Minibinder design against a Hydrogenophaga type III secretion system chaperone

The target is a type III secretion system chaperone from Hydrogenophaga.

Target sequence: MDADIIEDCLQRAAELSTVWAVVREQNEDGDAWIVVLEDESLLDVEHDPESGRLVLRTKLGQITQADTRAVFNDLLVRCASAFELPRIGMGPEHRYELLASWPIDPMQIDGLTALLNRVTTQARAWRDIVARPLNLDGSPLTCAQPLDTLALKA

Starting binder sequence: MSKMKKFMIFVIKILEDYEDEDDEEVKEAISPIKEELGKSGFSPEELAEELKNADDDDDFSDDMEDIMESLMNPFVQLLRFLSRNYRFRR

Predicted complex (target, then binder):
């Protein structure tokens, strides 16, 4: 798929008030974009030509305290059994990332727009949980907290 | 305010956040931006205020349009660098 065609799809799908900019990366490793969101967060978008998909990644934050991290990881595992969870992984230095993908189809741009909206909403909700995986009384959060967001139930 | 204005204001805020940075890779990423601003005579603060005060539908001055156009690519490279190196803090 030609990178210029993919960029047109992304620019058109990202005509949302929540998206400030879609900027193409100049690099030797392949086709990639940065989407700048209104909450000043970044969404990294990368073309995977072998799968024919766009891979979307955004950072959720870091949990440096081991006890807090164990609570959050347990929450992720419990939520995965209760509902369809977005792909969330832990990278180096205990930094969490939300991932999504879109099978590239220029005739289905509404699907990419919906994905951008969903990723933005889910990432915002999970950033709040990463920042504070405990209730005010110190008890662990339950799966009800992630489900209170409309995007998590969609 | 237009999406482009909001984006430019955001990148200028990043420049201010890293004003005193000692890391050589960060300084190398910022250097092209500082060179373009130096040509313009604007400080980052002045540019941010001009962008905030501009009407959404009004044309920018020729000088402002030139500055924004010349800054776009260096800003993209800075954002890519910060994102990949886990230095983005906003």
């Amino acid at each position: 798929m030609d990178a210029d065609i993919i960029e047109d799809c992304l620019q058109r799908a990202a005509e949302l008030s929540t998206v400030w900019a879609v900027v193409r990366e100049q690099n030797e490793d392949g086709d990639a974009w940065i989407v700048v969101l209104e909450d000043e967060s970044l969404l990294d978008v990368e073309h995977d030509p072998e799968s024919g998909r766009l891979v979307l990644r955004t950072k959720l934050g870091q949990i440096t305290q081991a006890d807090t991290r164990a609570v959050f990881n347990d929450l992720l595992v419990r939520c995965a059994s209760a509902f369809e969870l977005p792909r969330i992984g832990m990278g180096p230095e205990h930094r969490y990332e939300l991932l999504a993908s879109w099978p590239i189809d220029p005739m289905q741009i509404d699907g990419l727009t919906a994905l951008l909206n969903r990723v933005t909403t889910q990432a915002r909700a999970w950033r709040d949980i990463v920042a504070r995986p405990l209730n005010l009384d110190g008890s662990p959060l339950t799966c009800a907290q992630p489900l209170d967001t409309l995007a998590l139930k969609a | 305010m237009s999406k482009m204005k909001k984006f430019m204001i955001f990148v200028i805020k990043i420049l201010e956040d890293y004003e005193d940075e000692d890391d050589e890779e960060v300084k190398e990423a910022i250097s092209p931006i500082k060179e373009e601003l130096g040509k313009s005579g604007f400080s980052p603060e002045e540019l941010a205020e001009e962008l905030k005060n501009a009407d959404d539908d009004d044309d920018f001055s020729d000088d402002m349009e030139d500055i924004m156009e010349s800054l776009m690519n260096p800003f993209v490279q800075l954002l890519r660098f910060l994102s990949r190196n886990y230095r983005f803090r906003r």

All structures and binding effects described here are computed, and none has been measured.

Step 1. Phe88Asn is predicted to impair binding. In the starting design, the first parent, Phe88 lies in the binder's C-terminal loop and rests against target Glu40 and Leu42. With asparagine there, the binder cannot be placed on the target with confidence. A small polar amide is probably a poor substitute for an aromatic ring beside a leucine. The parent is unchanged.

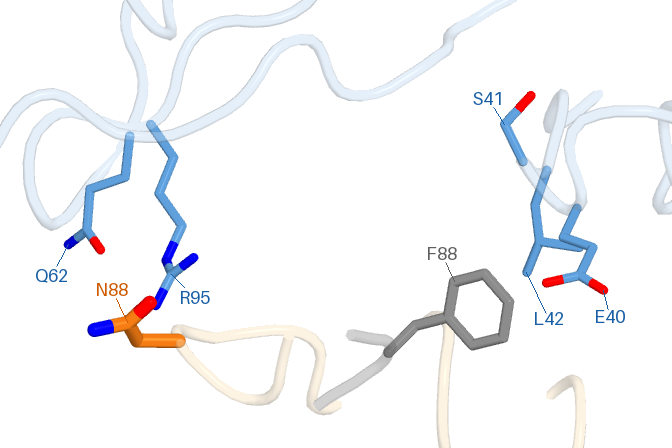
Phe88Asn overlaid on the parent's pose near target Glu40 and Leu42, with the old side chain in gray, the new one in orange and target residues in blue. Only one of the repeated predictions is pictured each time, with dashes for its possible hydrogen bonds; the discussion ignores those that don't recur across predictions.

Step 2. Ser83Glu gives a predicted gain. Ser83, in binder helix 4, only grazes target Leu42 and Lys59. The longer, negatively charged glutamate lies against Lys59 and forms a salt bridge with it, which is the likely source of the gain. Elsewhere, binder Asn73 picks up a hydrogen bond to the backbone of target Arg24, and binder Lys3 trades a backbone hydrogen bond with target Leu16 for one with Ser17. Binder Phe10 and Arg80 lose their packing with target Val36 and Glu25, respectively. This variant becomes the parent.

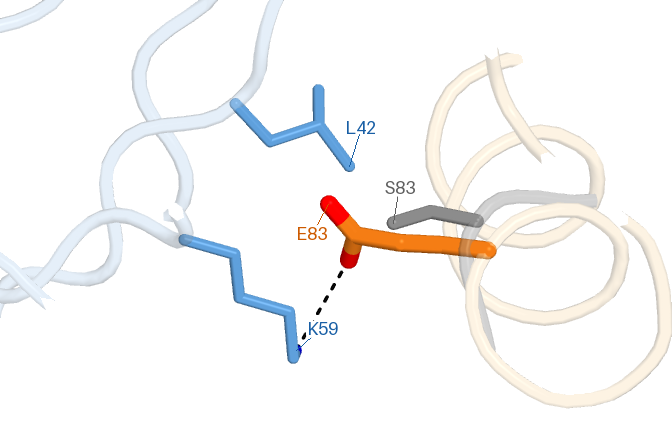
Ser83Glu beside target Leu42 and Lys59, with the old binder overlaid on the new pose.

Step 3. With Asn73Met+Phe88Val, predicted affinity decreases. Asn73, in helix 4, touches target Val23 and hydrogen-bonds to the backbone of Arg24. Methionine has no comparable polar group and only brushes these residues. Phe88 makes just a glancing contact with target Glu40 in this parent, and valine has no lasting contact at all. The salt bridge from binder Lys13 to Glu40 also disappears, and target Ala21 touches binder Met72 in place of Phe7. Either mutation could be responsible, and neither is kept.

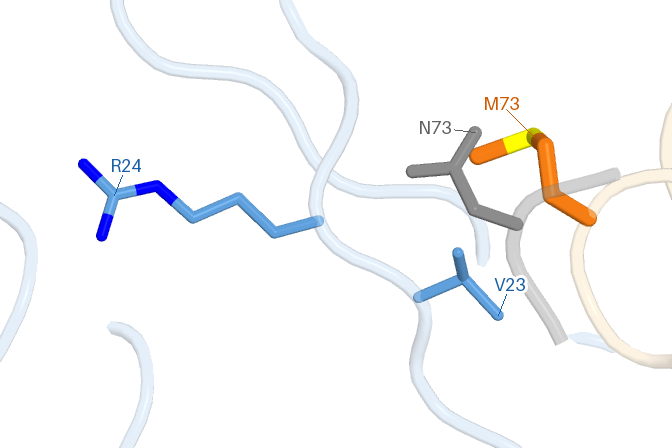
Asn73Met next to target Val23 and Arg24.

Step 4. Ile14Thr+Val76Ala leaves predicted affinity about the same. Position 14, in helix 1, has no regular contact with the target as either residue. At position 76, in helix 4, alanine still reaches target Val23 and Ile34, which suggests that valine's extra bulk is dispensable. Among other adjustments, binder Phe7 gains contact with target Trp20, binder Asn73 loses its backbone hydrogen bond, and binder Glu83 comes close to the similarly charged target Asp44. The parent stays as it is.

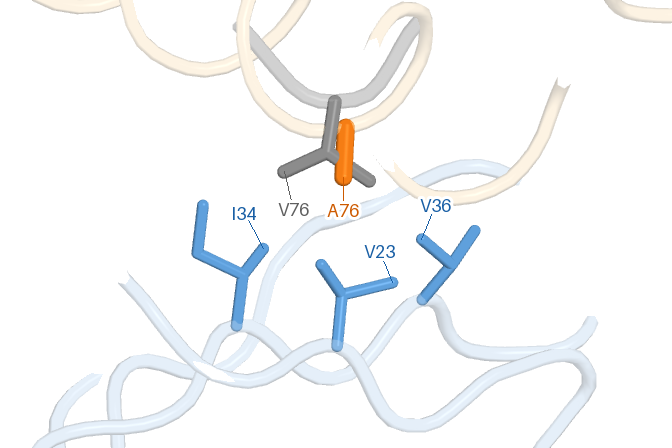
Val76Ala with target Val23, Ile34 and Val36.

Step 5. Lys6Trp+Leu79Met produces a large predicted loss. In the parent, Lys6 of helix 1 lies along target Trp20, and Leu79 of helix 4 sits against target Leu42. The variant has no reliable placement, so its contacts cannot be read. Tryptophan may be too bulky for the space beside Trp20, or flexible methionine may fit Leu42 less well than leucine does, but the two effects cannot be separated. Both mutations are dropped.

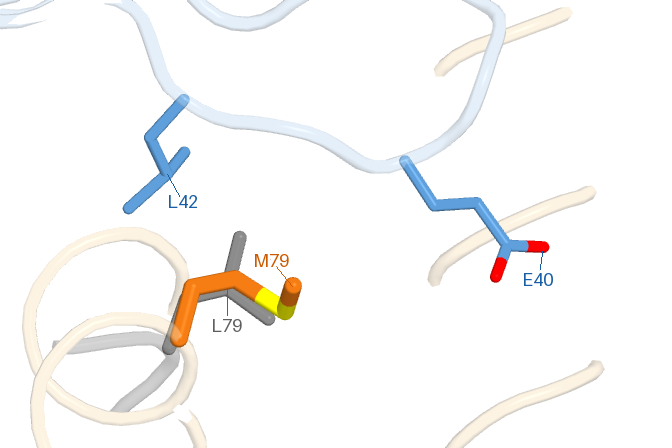
Leu79Met near target Glu40 and Leu42.

Step 6. Met4Phe+Glu83Gln underperforms the parent in silico. Met4, in helix 1, does not engage the target, and phenylalanine only skims target Trp20. Gln83 still lies against target Lys59, but its neutral amide cannot form the salt bridge. Binder Lys3 gains contact with target Glu15, while the backbone hydrogen bonds acquired in step 2 are lost. Together with that step, this suggests that the charge at position 83 matters as well as the length, although Phe4 may share in the loss. The parent keeps Met4 and Glu83.

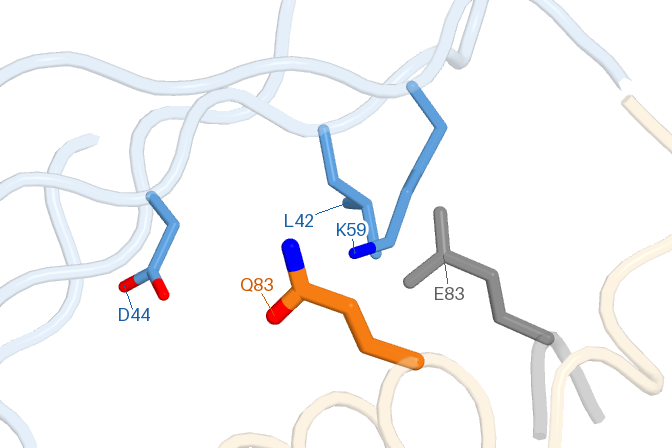
Glu83Gln among target Leu42, Asp44 and Lys59.

Step 7. Leu79Ile+Arg90Gln is expected to enhance affinity substantially. Leu79 contacts target Leu42, whereas isoleucine, branched closer to the backbone, contacts both Ile34 and Leu42 on the target's strands. The C-terminal Arg90 has only marginal contact with target Asp39, Glu40, Ser41 and Arg127, and glutamine makes no stable contact. The binder settles into a different position, where its Phe7 gains target Val23 and Val36 and its Lys3 gains target Trp20, though Asn73 gives up its hydrogen bond. A closer hydrophobic fit is a plausible explanation, but neither mutation is tested alone. Both are carried into the new parent.

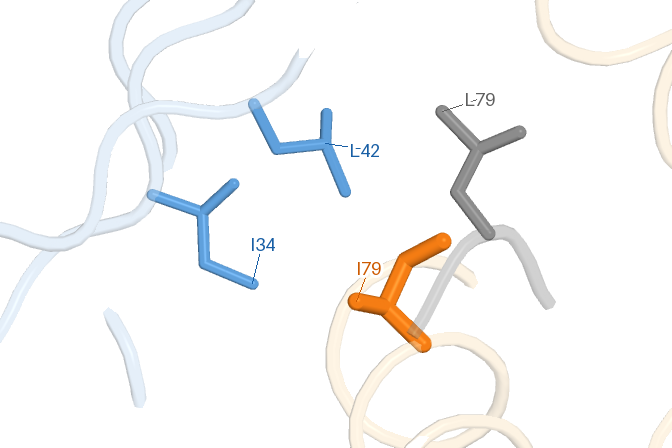
Leu79Ile with target Ile34 and Leu42.

Step 8. For Lys13Glu+Phe75Leu, predicted affinity decreases sharply. Lys13, in helix 1, forms a salt bridge with target Glu40, and glutamate replaces that attraction with a like charge and loses the contact. Phe75, in helix 4, covers target Val23 and Val36, and the smaller leucine holds on to neither. The binder moves, pulling its Phe7 off Val23 and its Phe10 off target Val36 and Leu42. Both the charge reversal and the missing ring are credible causes. The parent is retained.

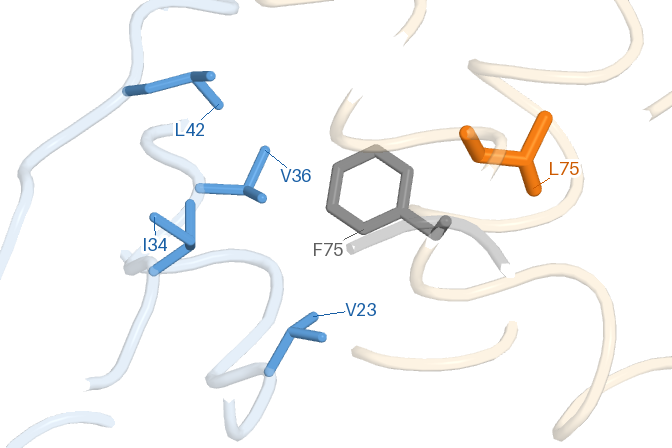
Phe75Leu with target Val23, Ile34, Val36 and Leu42.

Step 9. Phe7Arg+Arg80His is predicted to impair binding severely. Phe7, in helix 1, sits on the nonpolar patch formed by target Ala21, Val23 and Val36. Arg80, in helix 4, lies against target Glu25 and Ile34 and makes salt bridges with Glu25 and Asp44. No dependable complex is predicted for the variant. Arginine at position 7 would put a charge on a hydrophobic surface, while the shorter, mostly neutral histidine is unlikely to maintain the salt bridges. Either could account for the result, and neither is adopted.

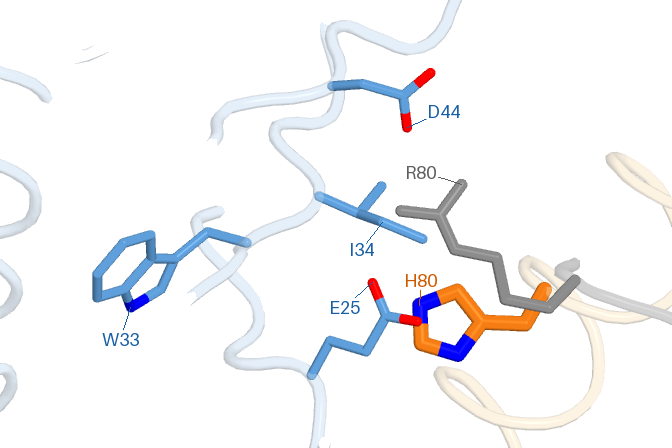
Arg80His overlaid on the parent's pose near target Glu25, Ile34 and Asp44.

Step 10. A large predicted loss follows Phe10Tyr+Ser43Thr. Phe10, in helix 1, contacts target Trp20, Val36, Glu40 and Leu42, and tyrosine keeps only Trp20 and Glu40. The binder is displaced: its Phe7 leaves target Ala21 and Val23 for Trp20, and its Lys3 loses the hydrogen bond to target Ala14. A new salt bridge between binder Lys6 and target Glu38 does not appear to compensate. Loop position 43 stays off the interface as either residue, so the likelier cause is the tyrosine hydroxyl, which may be hard to accommodate near Val36 and Leu42. The parent is unchanged.

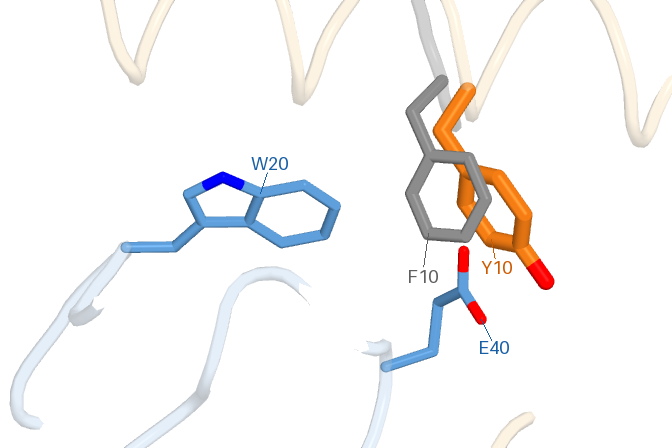
Phe10Tyr near target Trp20 and Glu40, with the old binder overlaid on the new pose.

Step 11. Lys3Gln is expected to reduce affinity. Lys3, near the start of helix 1, hydrogen-bonds to the backbone of target Ala14, Ser17 and Val19, and rests against Val19 and Trp20. Glutamine retains only the Trp20 contact, and binder Phe7, Val76 and Arg80 each lose some packing. Lysine's ammonium group seems well suited to the backbone carbonyls where a target helix ends and turns into a loop, a role that the shorter, neutral glutamine does not fill. Lys3 stays.

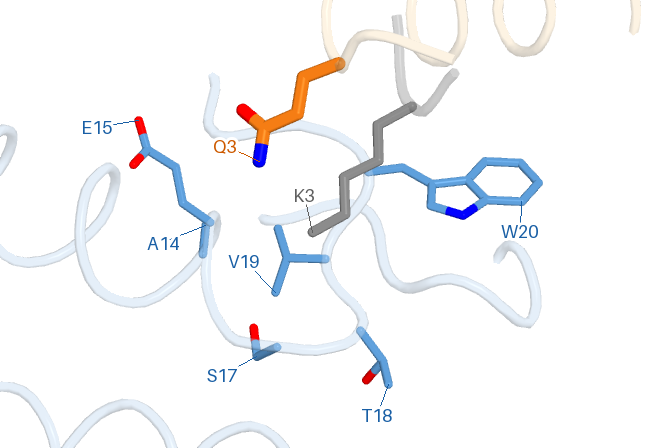
Lys3Gln with target Ala14, Ser17, Val19 and Trp20.

Step 12. Lys3Trp+Val76His underperforms by a wide margin in silico. The variant cannot be positioned with any certainty. Tryptophan is unlikely to reproduce the hydrogen bonds from Lys3 to the target backbone, in line with step 11. Histidine puts a larger, polar ring where Val76 fits against target Val23, Glu25 and Ile34, and may crowd that site. The share of each mutation is unknown, and both are discarded.

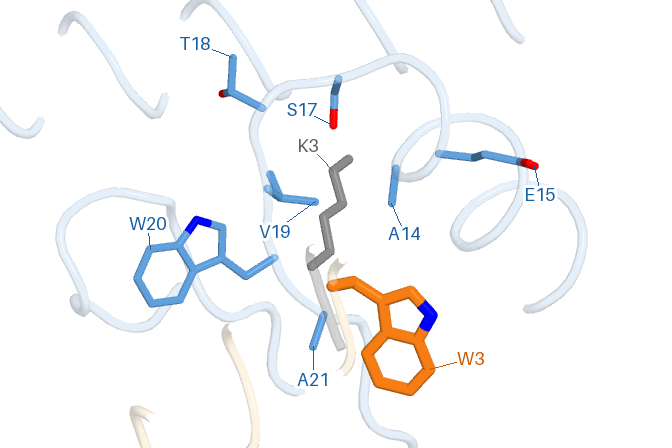
Lys3Trp overlaid on the parent's pose near target Ala14, Ser17, Val19 and Trp20.

Step 13. With Phe60Leu+Phe75Leu, predicted affinity falls steeply. Loop position 60 has no persistent target contact before or after. Position 75 gives up target Val23 and Val36 and touches Trp20 instead, as the binder changes position and its Phe7 loses target Ala21, Val23 and Val36. Leu75 also accompanies the large predicted loss in step 8, which points to a need for the phenylalanine ring. An effect of Leu60 on the binder's own fold cannot be excluded. The parent remains in place.

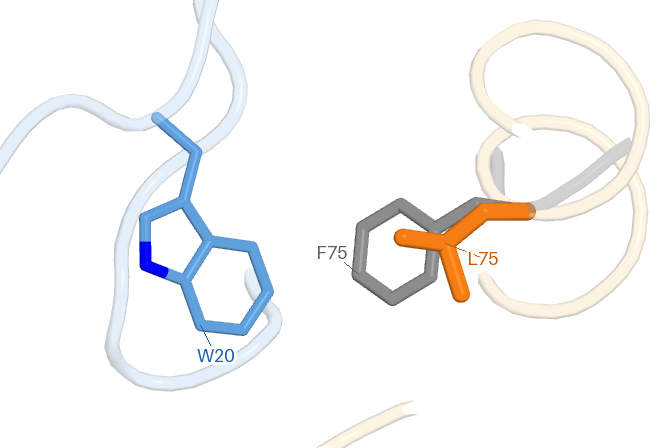
Phe75Leu beside target Trp20, with the old binder overlaid on the new pose.

Step 14. Lys27Gln+Val76Ala is predicted to improve binding. Position 27, in helix 2, makes no sustained contact with the target as either residue. Val76 packs against target Val23, Glu25 and Ile34, which alanine only lightly touches. Binder Lys3 gains a hydrogen bond to the backbone of target Glu15 and contact with Ser17, while binder Arg80 loses its packing with Glu25. These contacts do not clearly explain the gain. Val76Ala is also part of the neutral step 4, so it appears tolerated but cannot be given the credit. The double mutant becomes the parent.

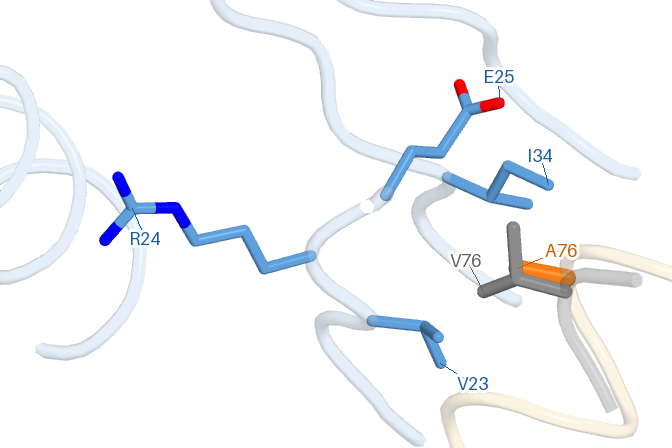
Val76Ala with target Val23, Glu25 and Ile34.

Step 15. Lys3Gln+Met72Glu brings a large predicted loss. Gln3 keeps none of the lysine's contacts, including its hydrogen bonds to the backbone of target Ala14, Glu15, Leu16 and Val19. Met72, in helix 4, lies against target Val23, and glutamate loses that contact. The binder shifts, with its Lys6 leaving target Trp20 and its Phe7 leaving Ala21 and Val36. The predicted loss exceeds that of Lys3Gln alone on an earlier parent, suggesting an added cost for a charge beside Val23. Neither mutation is kept.

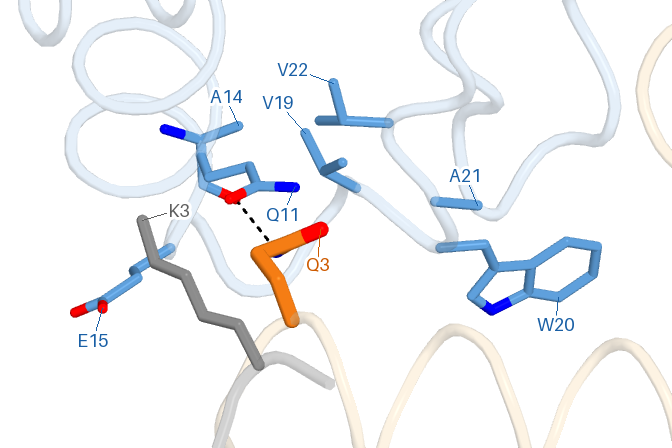
Lys3Gln near target Ala14, Glu15, Val19 and Trp20, with the old binder overlaid on the new pose.

The best design overall is the one from step 14, carrying Lys27Gln+Val76Ala+Leu79Ile+Ser83Glu+Arg90Gln. It far outperforms the starting design in silico, and its interface is predicted with confidence.

Final binder sequence: MSKMKKFMIFVIKILEDYEDEDDEEVQEAISPIKEELGKSGFSPEELAEELKNADDDDDFSDDMEDIMESLMNPFAQLIRFLERNYRFRQ

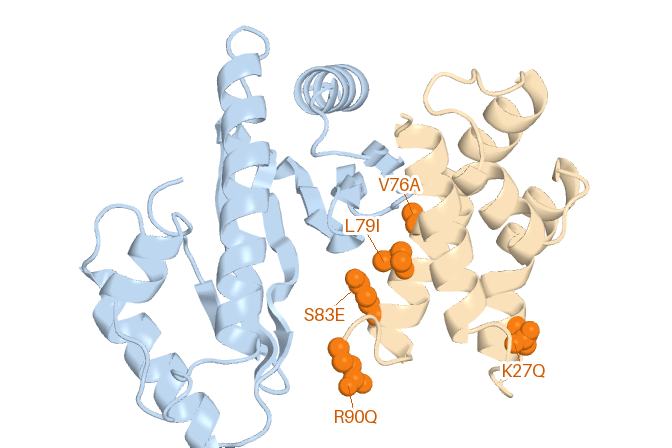
The final complex, with the target in pale blue, the binder in pale orange and the side chains that differ from the start as orange spheres.

The predictions favor a binder that lays hydrophobic side chains from helices 1 and 4 across target Trp20, Ala21, Val23, Ile34, Val36 and Leu42. Phenylalanine suits binder positions 7, 10 and 75, with Met72 against Val23, Ile79 against Ile34 and Leu42, and the loop residue Phe88 against Leu42. Alanine is enough at position 76.

Around this patch, the predictions favor specific charged side chains. Binder Lys3 reaches the target backbone between Ala14 and Val19, and Lys6 lies along Trp20. Binder Lys13 and Arg89 pair with target Glu40, and Arg80 with Glu25 and Asp44. Binder Glu83 pairs with target Lys59, despite also lying near Asp44.

The predictions disfavor replacing Lys3, removing the charge at 83 or the ring at 75 or 88, adding bulk at 6 or 76, and putting polar or charged groups at 7, 10 or 72. Reversing the charge at 13 or weakening it at 80 also looks unfavorable. Only Lys3Gln, Ser83Glu and Phe88Asn are tested singly, so the other preferences are inferred from paired mutations and modelled contacts.